# Notebook: antibody Fv mutants against ribosomal protein bS16

Target, small ribosomal subunit protein bS16 from Bacteria: MVVIRLQRRGTKKTPHHRIVATDRSRSQGGRVLETLGHYDPSYNPPHFALDTSRVAHWVSEGAQISDAVEKLTKRFQHVPVASTKK

Starting antibody Fv, heavy and light variable domains: VH: QVQLQESGGGLVNLGGSMTLSCVASGFDFRKSQMSWVRQTPEKTLELVAAIAGYGILPYYPDTLKGRVTISRDNAKKTLYLQMSSLNFEDTALYYCARMPLRKHYIGYWGQGTTVTVSS VL: DIELTQSPPSLPVSLGDQVSISCRSSQSLLDSKGNTYLHWYLQKPGQSPKLVIYKVSNRASGVPDRFSGSGSGTDFTLKISRVAAEDLGLYFCSQEDPGKSTFGSGTKLEIK

The two are predicted to dock like this:
């Protein structure tokens, strides 16, 4: 089962997160299927970027979204995000 | 069985506002992509708004941005469309539509609710 | 934005005829994964649209084998080999790009 979640990449002083699609049938910290964006709360305002077409794709395939990603996406819906469309 | 029941249409004055509702049953509403599609009197189909599962990633055509809002209440299994600054071109039959998971097509349409904009 | 243009807008027929309806896209519908989400719907009078063909050439459940779809890139065709009375109505092609749908201009299949 695919889950869209935050993946911690920074330190306590400089937290940085990737937003990733992962295969939950593996153990926690399992294989990342796709990187979908990032969230860096160390900035004011925080940096947030999300590939919305790829998130929509995974959700349309039945992926679950963690509560953290759902809240962040709704919080930043009115902020321009980078597209990685191919 | 999948059921989609629209309501909230009717006669509305030019420049007015209205809210349409769609009550859903028979599928995993929380995960499903939902949309509003309208059919004009000329029988043209147009996407009005779409929203991904979980209530994220609302989408609006550029011509409608700023006066249309799609939202959903997953606990009530209800999809909403709020429209403002209505003009004559908004007169149409409004369908609630569901895209089944993994199918990438609209698999289910409601019966529609008619909005008529008059002066 | 993607535009879909159907032709003809009206197609008068006799029962038993073979007919073709064209759908042309303003840009290629082949995505990076090799998928093409081009679909065909039939709307009978007083009814909501119903899926006939999905992903270019796949018949929806319950659709007779006299219906076939073909095409690639920007040009797509729906063919009905022997038109029956239950095939009459308004045909739409559509495409899906994640999060949004586009519909063709429509083709009315009707008796001469």
């Amino acid at each position: 089962m695919v889950v869209i979640r935050l993946q911690r990449r920074g330190t306590k002083k400089t937290p940085h997160h990737r937003i990733v699609a992962t295969d939950r049938s593996r153990s926690q910290g399992g294989r990342v299927l796709e990187t979908l964006g990032h969230y860096d709360p160390s900035y004011n305002p925080p940096h947030f970027a999300l590939d919305t077409s790829r998130v929509a794709h995974w959700v349309s395939e039945g992926a679950q979204i963690s509560d953290a990603v759902e809240k962040l996406t709704k919080r930043f819906q009115h902020v321009p995000v980078a597209s990685t469309k191919k | 069985q999948v059921q989609l029941q629209e309501s909230g249409g009717g006669l509305v004055n030019l420049g007015g506002s209205m809210t349409l509702s769609c009550v859903a049953s028979g599928f995993d509403f929380r995960k499903s992509q939902m949309s509003w599609v309208r059919q004009t009197p000329e029988k043209t189909l147009e996407l009005v708004a779409a929203i991904a599962g979980y209530g994220i990633l609302p989408y609006y055509p550029d011509t409608l941005k700023g006066r249309v809002t799609i939202s959903r209440d997953n606990a009530k299994k209800t999809l909403y469309l709020q429209m403002s600054s209505l003009n004559f071109e908004d007169t149409a039959l409004y369908y609630c539509a569901r895209m089944p998971l993994r199918k990438h097509y609209i698999g289910y349409w409601g019966q529609g609710t008619t909005v008529t904009v008059s002066s | 934005d993607i535009e879909l243009t159907q032709s003809p807008p009206s197609l008068p027929v006799s029962l038993g005829d073979q007919v073709s309806i064209s759908c042309r896209s303003s840009q290629s519908l082949l995505d990076s994964k090799g998928n093409t989400y081009l679909h065909w719907y039939l709307q009978k009078p007083g009814q909501s649209p119903k899926l006939v063909i999905y992903k270019v050439s796949n018949r929806a459940s319950g659709v007779p084998d006299r219906f076939s779809g073909s095409g690639s890139g920007t040009d797509f065709t729906l063919k009905i080999s022997r038109v029956a009375a239950e095939d009459l109505g308004l045909y739409f092609c559509s495409q899906e790009d994640p999060g949004k749908s586009t519909f063709g201009s429509g083709t009315k299949l009707e008796i001469k």

Structures and rankings alike are computed, not measured, so every effect on binding below is a prediction drawn from a model.

## Heavy-chain p.Leu57Arg

The first mutant carries heavy-chain p.Leu57Arg, in CDR-H2 (residues are numbered sequentially along each chain). It is predicted to be strongly damaging, and the starting design remains the incumbent. There, heavy-chain Leu57 sits against target Thr52, Val55, Ala56 and Thr73, a helical surface of small side chains. With Arg57, the model no longer places the antibody dependably, so no new contacts can be read. A likely reason is that a long, charged side chain suits this small, partly greasy surface poorly.

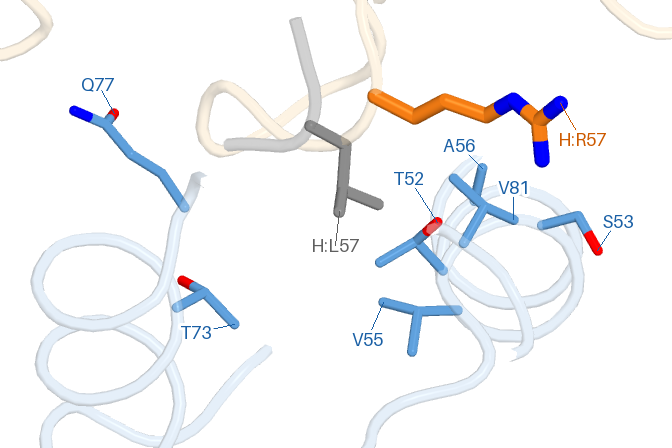
Close-up of heavy-chain p.Leu57Arg, with the old side chain in gray, the new one in orange and target residues, including Thr52, Val55, Ala56 and Thr73, in blue. Throughout, dashed lines are the polar contacts of just the one model drawn; the discussion ignores those that don't recur across predictions.

## Heavy-chain p.Tyr54Leu

This mutant changes another CDR-H2 residue, with heavy-chain p.Tyr54Leu. It ranks far worse than the incumbent in the predictions and is set aside. In the incumbent, Tyr54 lies against target Val59 and Ile65, its side chain hydrogen-bonds to the backbone of target Ala63, and its own backbone hydrogen-bonds to target Lys74. The leucine mutant has no reliable modelled pose. Leucine is greasy enough for Val59 and Ile65, but it has neither an aromatic ring nor a hydroxyl, which probably accounts for much of the loss.

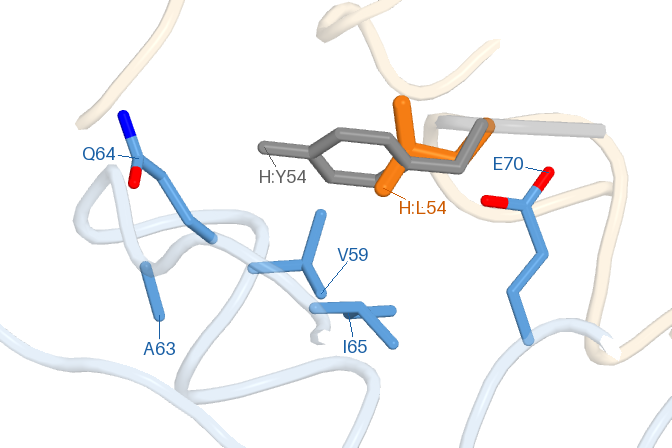
Close-up of heavy-chain p.Tyr54Leu, with target Val59, Ala63, Gln64, Ile65 and Glu70.

## Heavy-chain p.Arg30Lys/p.Leu101Pro/p.Arg102Val

Three mutations arrive together: p.Arg30Lys in CDR-H1, and p.Leu101Pro and p.Arg102Val in CDR-H3, all heavy-chain. The combination is predicted to be advantageous, and this mutant becomes the incumbent.

Lys30 keeps the salt bridge to target Glu70 and also rests against it. Leu101 had lain against target Ser60 and Gly62; Pro101 only grazes them and Val59. Val102 keeps the backbone-to-backbone hydrogen bond with Ser60 and the contact with Glu61, but loses the arginine side chain's hydrogen bond to the Glu61 backbone.

The whole pose also shifts. Heavy-chain Lys31 now meets target Gln64, Ile56 reaches Thr52 but leaves Lys74, and the Tyr54 side chain hydrogen-bonds to the backbone of Ile65 instead of Ala63, while its backbone bond to Lys74 disappears. With so much moving at once, the gain cannot be assigned to any one mutation.

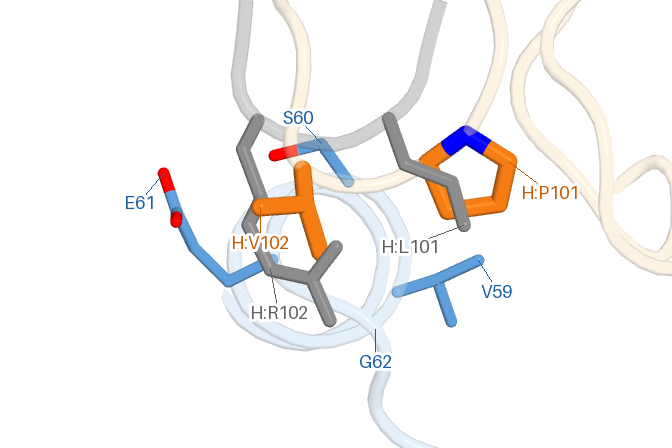
Close-up of heavy-chain p.Arg102Val and p.Leu101Pro, with target Val59, Ser60, Glu61 and Gly62.

## Heavy-chain p.Tyr54Arg

Position 54 now receives a positive charge, through heavy-chain p.Tyr54Arg. The mutation is predicted to be severely harmful, and the incumbent stands. Tyr54 now touches target Val59, Gln64, Ile65 and Glu70, and its side chain hydrogen-bonds to the backbone of Ile65. For Arg54 the model offers no trustworthy placement. Arginine could in principle pair with Glu70, but it is not aromatic, and its charge is probably a poor match for Val59 and Ile65.

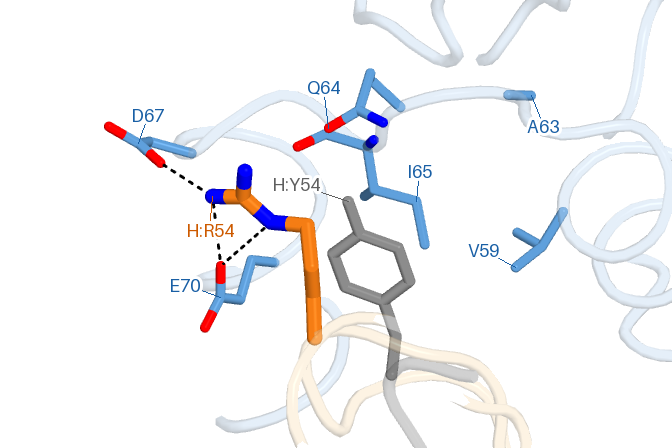
Close-up of heavy-chain p.Tyr54Arg, with target residues including Val59, Gln64, Ile65 and Glu70.

## Heavy-chain p.Tyr54Leu, on the new incumbent

Heavy-chain p.Tyr54Leu is tested again, this time in the shifted pose. The computed ranking is again far worse, and the mutation is not carried forward. Tyr54 combines contact with target Val59, Gln64, Ile65 and Glu70 with a side-chain hydrogen bond to the Ile65 backbone; the leucine mutant yields no dependable pose. As before, the plausible cause is the loss of the ring and its polar hydroxyl, since leucine offers only a greasy surface.

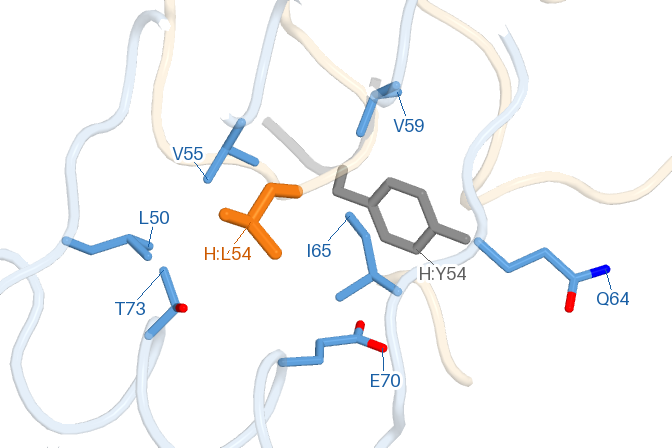
Close-up of heavy-chain p.Tyr54Leu on the new incumbent, with target residues including Val59, Gln64, Ile65 and Glu70.

## Heavy-chain p.Tyr54Gln/p.His104Thr with light-chain p.Lys33Leu

This mutant joins heavy-chain p.Tyr54Gln in CDR-H2 and p.His104Thr in CDR-H3 to light-chain p.Lys33Leu in CDR-L1. Together they are predicted to be highly damaging, so the incumbent is kept. Tyr54 holds the contacts just described. Heavy-chain His104 rests against target Ser60 and hydrogen-bonds to Glu61, while light-chain Lys33 only brushes target His57. None of the replacements can be placed with confidence. Losing the tyrosine ring and shrinking the histidine may both hurt, but the combination cannot separate them.

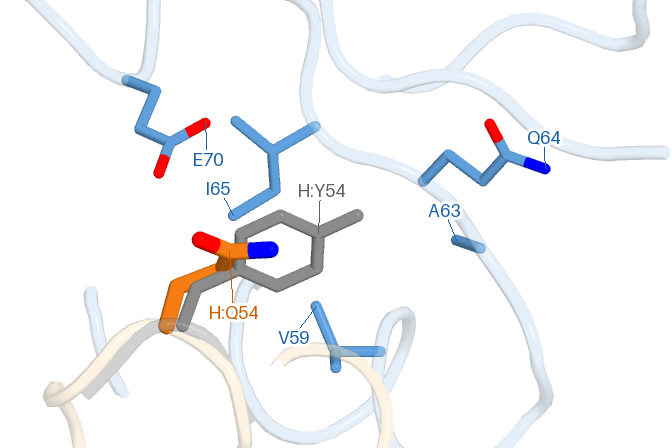
Close-up of heavy-chain p.Tyr54Gln, the mutant laid onto the earlier design's pose, with target Val59, Ala63, Gln64, Ile65 and Glu70.

## Heavy-chain p.Lys31Arg

A single mutation in CDR-H1, heavy-chain p.Lys31Arg, swaps one positively charged side chain for another. It ranks better by prediction and becomes the new incumbent. Lys31 lies against target Gln64, a polar loop residue, and Arg31 does the same. The positive charge is kept and the listed contact is unchanged, so the contacts do not explain the improvement.

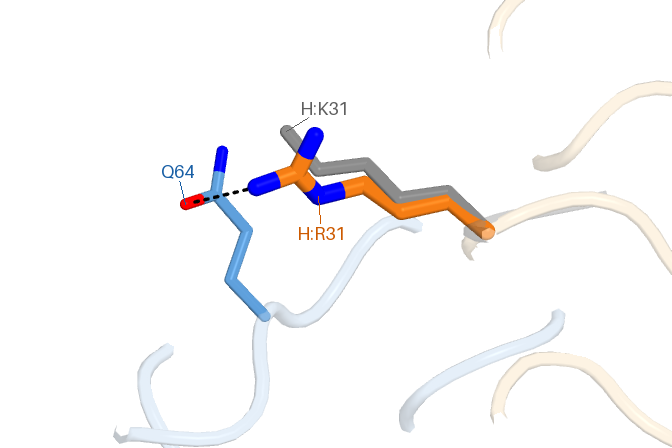
Close-up of heavy-chain p.Lys31Arg, with target Gln64.

## Heavy-chain p.Leu57Arg, on the new incumbent

Heavy-chain p.Leu57Arg returns in the altered CDR-H2 setting. Once more it is predicted to be much worse than the incumbent, which does not change. Leu57 now sits against target Thr52, Ser53 and Ala56, and with arginine there the modelled pose becomes unreliable. The neighbours differ a little from those in the starting design, but they are still small and uncharged, so arginine's size and charge remain the likely problem.

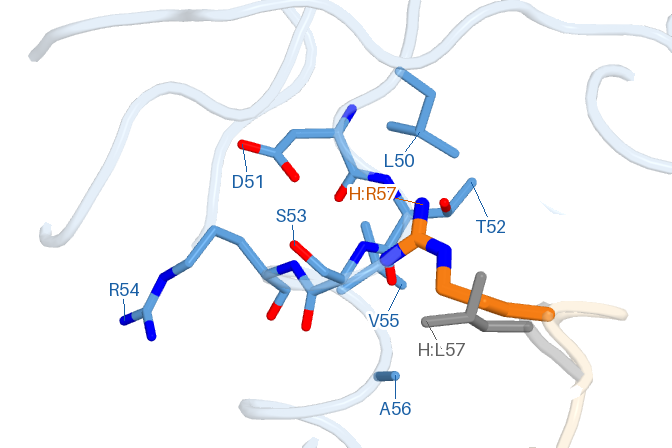
Close-up of heavy-chain p.Leu57Arg, the mutant laid onto the earlier design's pose, with target residues including Thr52, Ser53 and Ala56.

## Light-chain p.Pro98Gly

Attention moves to the light chain and p.Pro98Gly, in CDR-L3. The mutation is predicted to be tolerated, ranking about level with the incumbent, but it is not adopted. Neither Pro98 nor Gly98 makes a lasting contact with the target, which fits the small effect. Elsewhere, heavy-chain His104 no longer rests against target Ser60, a loss that leaves the overall prediction nearly unmoved.

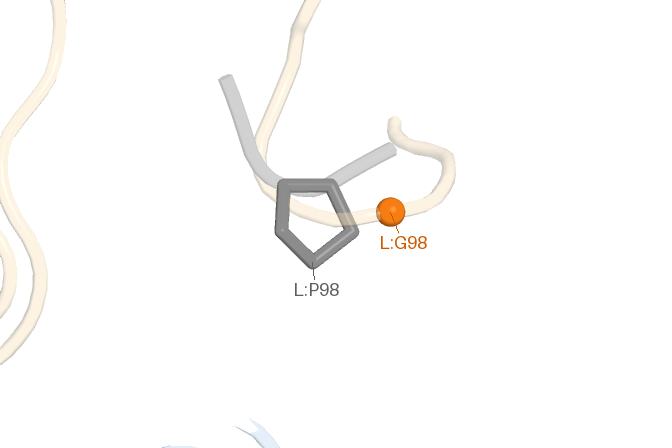
Close-up of light-chain p.Pro98Gly, with no target residue close enough to be drawn.

## Heavy-chain p.Lys30Arg/p.Tyr54Asn/p.Ile56Leu

This heavy-chain mutant combines p.Lys30Arg in CDR-H1 with p.Tyr54Asn and p.Ile56Leu in CDR-H2. The predicted result is far worse, and none of the mutations is kept. In the incumbent, Lys30 contacts and salt-bridges target Glu70, Tyr54 covers Val59, Gln64, Ile65 and Glu70 while bonding to the Ile65 backbone, and Ile56 nestles among Thr52, Val55, Ile65 and Thr73. The mutant has no trustworthy pose. Asparagine is small and lacks a ring, which may contribute, but the three effects remain entangled.

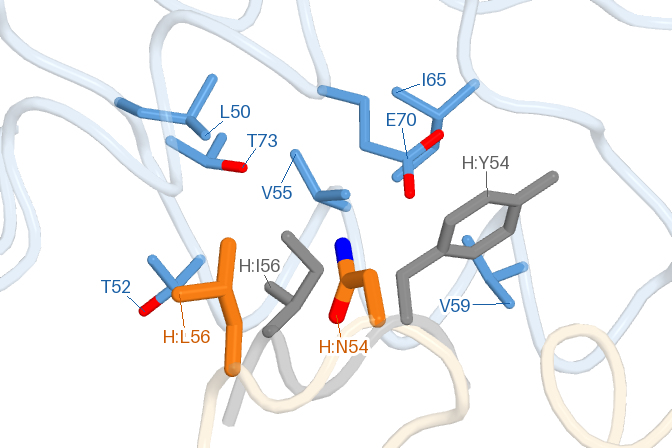
Close-up of heavy-chain p.Ile56Leu and p.Tyr54Asn, the mutant laid onto the earlier design's pose, with target residues including Thr52, Val55, Val59, Ile65 and Glu70.

## Heavy-chain p.Arg31Lys/p.Ala52Ser/p.Tyr54His

Here p.Arg31Lys in CDR-H1 accompanies p.Ala52Ser and p.Tyr54His in CDR-H2, all heavy-chain. As a set they are predicted to be very harmful, and the incumbent holds. Arg31 meets target Gln64, Ala52 sits against target Ala56, and Tyr54 makes its familiar contacts with Val59, Gln64, Ile65 and Glu70. After the change, the model cannot settle the antibody on the target. Histidine retains an aromatic ring but is smaller and more polar than tyrosine, a possible weakness beside Val59 and Ile65, though the blame cannot be assigned.

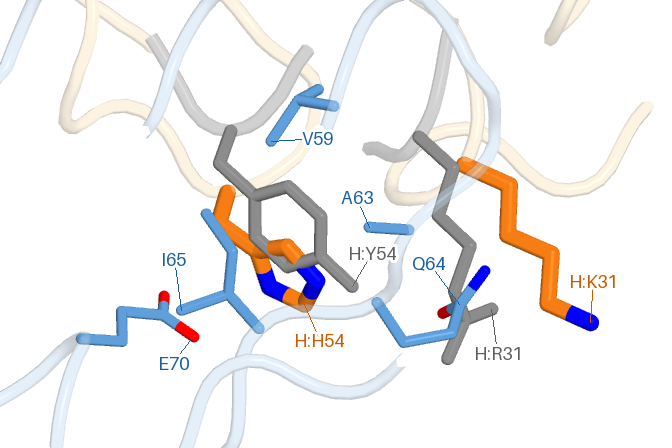
Close-up of heavy-chain p.Tyr54His and p.Arg31Lys, with target Val59, Ala63, Gln64, Ile65 and Glu70.

## Heavy-chain p.Ile56Ala

Heavy-chain p.Ile56Ala trims a CDR-H2 side chain by itself. It ranks far worse in the predictions, so Ile56 stays. Ile56 fills a site formed by target Thr52, Val55, Ile65 and Thr73; Ala56 merely skims Thr52 and Val55. This mutant does have a readable pose, in which heavy-chain Arg31 gains a hydrogen bond to the backbone of target Gly62 and Lys30 no longer rests against Glu70. The simplest inference is that alanine is too small to replace isoleucine's greasy contact.

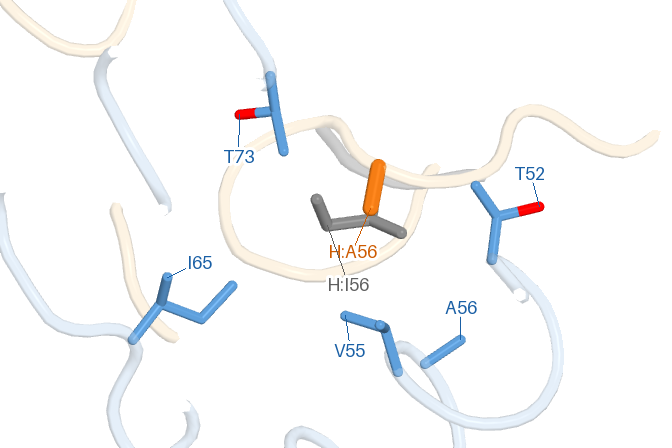
Close-up of heavy-chain p.Ile56Ala, with target Thr52, Val55, Ala56, Ile65 and Thr73.

## Heavy-chain p.Val102Arg

In CDR-H3, heavy-chain p.Val102Arg restores the starting residue while the incumbent's other mutations remain. It is predicted to be damaging, plainly but not drastically, and Val102 is retained. Both residues keep the backbone-to-backbone hydrogen bond with target Ser60 and the contact with Glu61. Arginine even adds a side-chain hydrogen bond to the Glu61 backbone and contact with Gly62. These apparent gains do not explain the poorer ranking; they show that more contacts need not mean a better prediction.

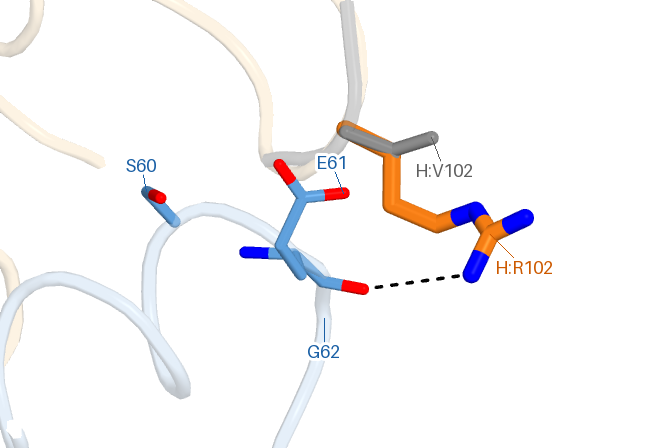
Close-up of heavy-chain p.Val102Arg, with target Ser60, Glu61 and Gly62.

## Heavy-chain p.Gly107Asp

Near the end of CDR-H3, heavy-chain p.Gly107Asp introduces a negative charge. The mutant ranks better by prediction and is the new incumbent. Neither Gly107 nor Asp107 holds a steady contact with the target, so the interface gives no direct reason for the gain. An effect within the antibody is possible, but the contacts cannot show one.

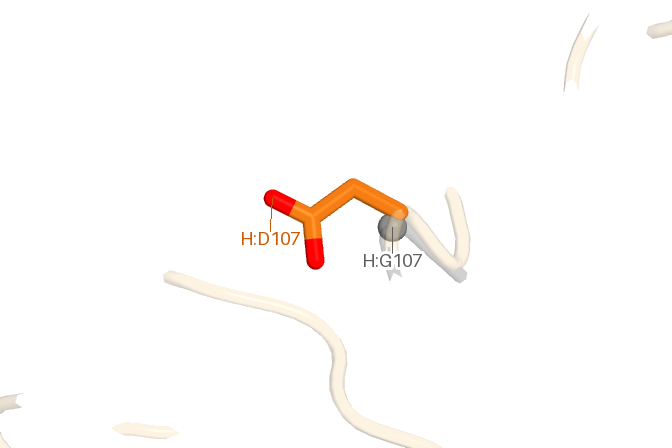
Close-up of heavy-chain p.Gly107Asp, with no target residue close enough to be drawn.

## Heavy-chain p.Arg31Leu

Heavy-chain p.Arg31Leu removes the charge from this CDR-H1 position. It is predicted to be harmless, about equal to the incumbent, and is not carried forward. Arg31 lies against target Gln64, whereas Leu31 only grazes Gln64 and Val59. Heavy-chain Tyr54 picks up contact with Gln64 in the mutant, which may offset the weaker touch from position 31.

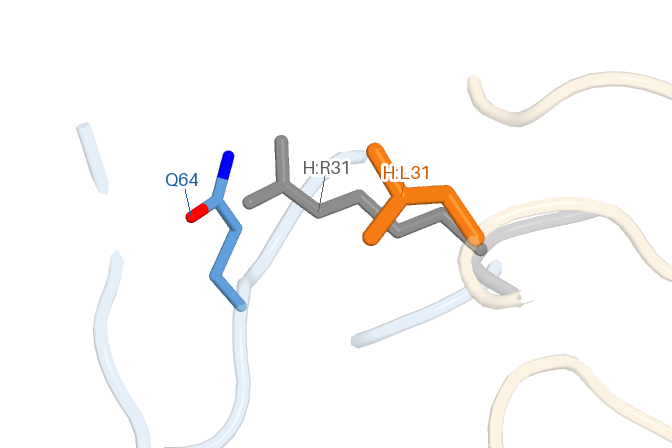
Close-up of heavy-chain p.Arg31Leu, with target Gln64.

## Heavy-chain p.Pro101Gly

Heavy-chain p.Pro101Gly changes a CDR-H3 residue at the edge of the interface. The mutation is predicted to be profoundly damaging, and the incumbent keeps its proline. Pro101 only lightly touches target Val59, Ser60 and Gly62, yet the glycine mutant has no dependable pose. So slight a contact does not by itself explain so large a drop; glycine's lack of a side chain may be part of the reason.

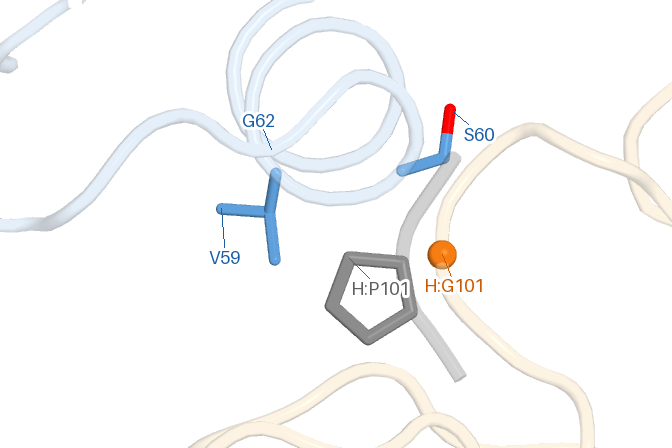
Close-up of heavy-chain p.Pro101Gly, the mutant laid onto the earlier design's pose, with target Val59, Ser60 and Gly62.

## Heavy-chain p.Ile56Val/p.Leu57Tyr/p.Val102Tyr

Two CDR-H2 mutations, p.Ile56Val and p.Leu57Tyr, join p.Val102Tyr in CDR-H3, all heavy-chain. The trio ranks far worse by prediction, and the incumbent is unchanged. Ile56 contacts target Thr52, Val55 and Ile65; Leu57 covers Thr52, Ser53 and Ala56; Val102 touches Glu61 and shares its backbone bond with Ser60. No reliable pose emerges for the mutant. Tyrosine's bulk may crowd the small residues near position 57, but the combination leaves each mutation's share unknown.

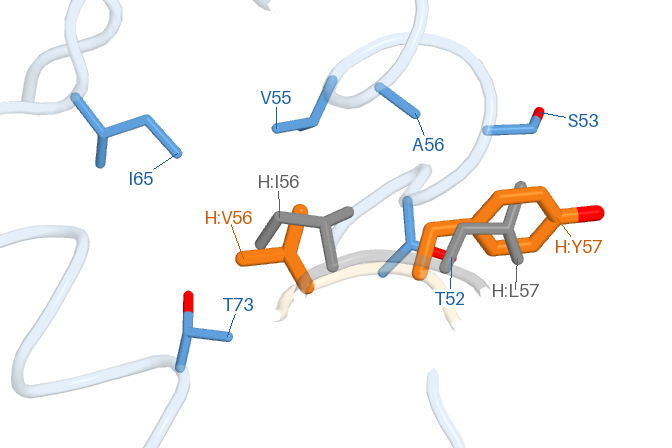
Close-up of heavy-chain p.Ile56Val and p.Leu57Tyr, with target Thr52, Ser53, Val55, Ala56, Ile65 and Thr73.

## The final design

The overall best is the p.Gly107Asp mutant, which also carries heavy-chain p.Arg30Lys, p.Lys31Arg, p.Leu101Pro and p.Arg102Val. It is predicted to rank far better than the starting design.

Final antibody Fv, heavy and light variable domains: VH: QVQLQESGGGLVNLGGSMTLSCVASGFDFKRSQMSWVRQTPEKTLELVAAIAGYGILPYYPDTLKGRVTISRDNAKKTLYLQMSSLNFEDTALYYCARMPPVKHYIDYWGQGTTVTVSS VL: DIELTQSPPSLPVSLGDQVSISCRSSQSLLDSKGNTYLHWYLQKPGQSPKLVIYKVSNRASGVPDRFSGSGSGTDFTLKISRVAAEDLGLYFCSQEDPGKSTFGSGTKLEIK

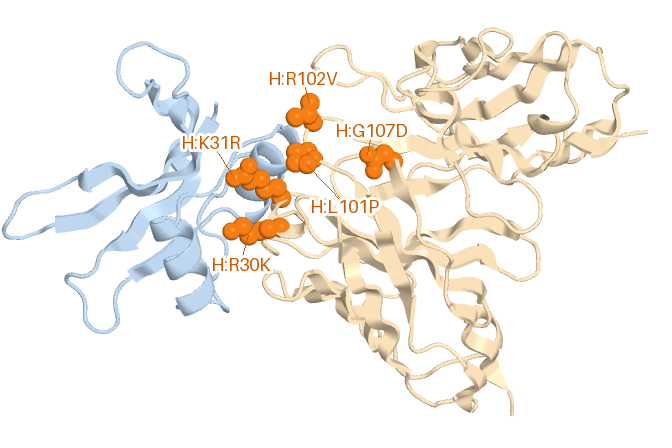
The whole final complex, with the target in pale blue, the binder in pale orange and the side chains that differ from the start as orange spheres.

## What this target wants from a binder

The predictions favor a heavy-chain interface centred on CDR-H2. Position 54 wants tyrosine, which joins an aromatic surface for target Val59 and Ile65 to a side-chain hydrogen bond with the loop backbone. Leucine and arginine each fail there alone; glutamine, asparagine and histidine appear only in failing combinations, so their own effects are less certain.

Position 56 needs a greasy side chain larger than alanine to meet Thr52, Val55 and Ile65. Isoleucine is the safe choice, as leucine and valine were tried only alongside other mutations. Position 57 favors leucine against the small residues Thr52, Ser53 and Ala56. Arginine should be avoided there, and tyrosine is doubtful.

Around this core, a positive charge at position 30 suits target Glu70, with lysine and arginine both able to form the salt bridge. Position 31 is forgiving: arginine ranks above lysine, but leucine does about as well as arginine. In CDR-H3, the predictions favor valine over arginine at 102 and proline over glycine at 101. His104 contacts Ser60 and Glu61, though its importance was never isolated.

Finally, contacts are a guide and not a verdict. Arg102 adds contacts and ranks worse, while Asp107 touches nothing on the target and ranks better.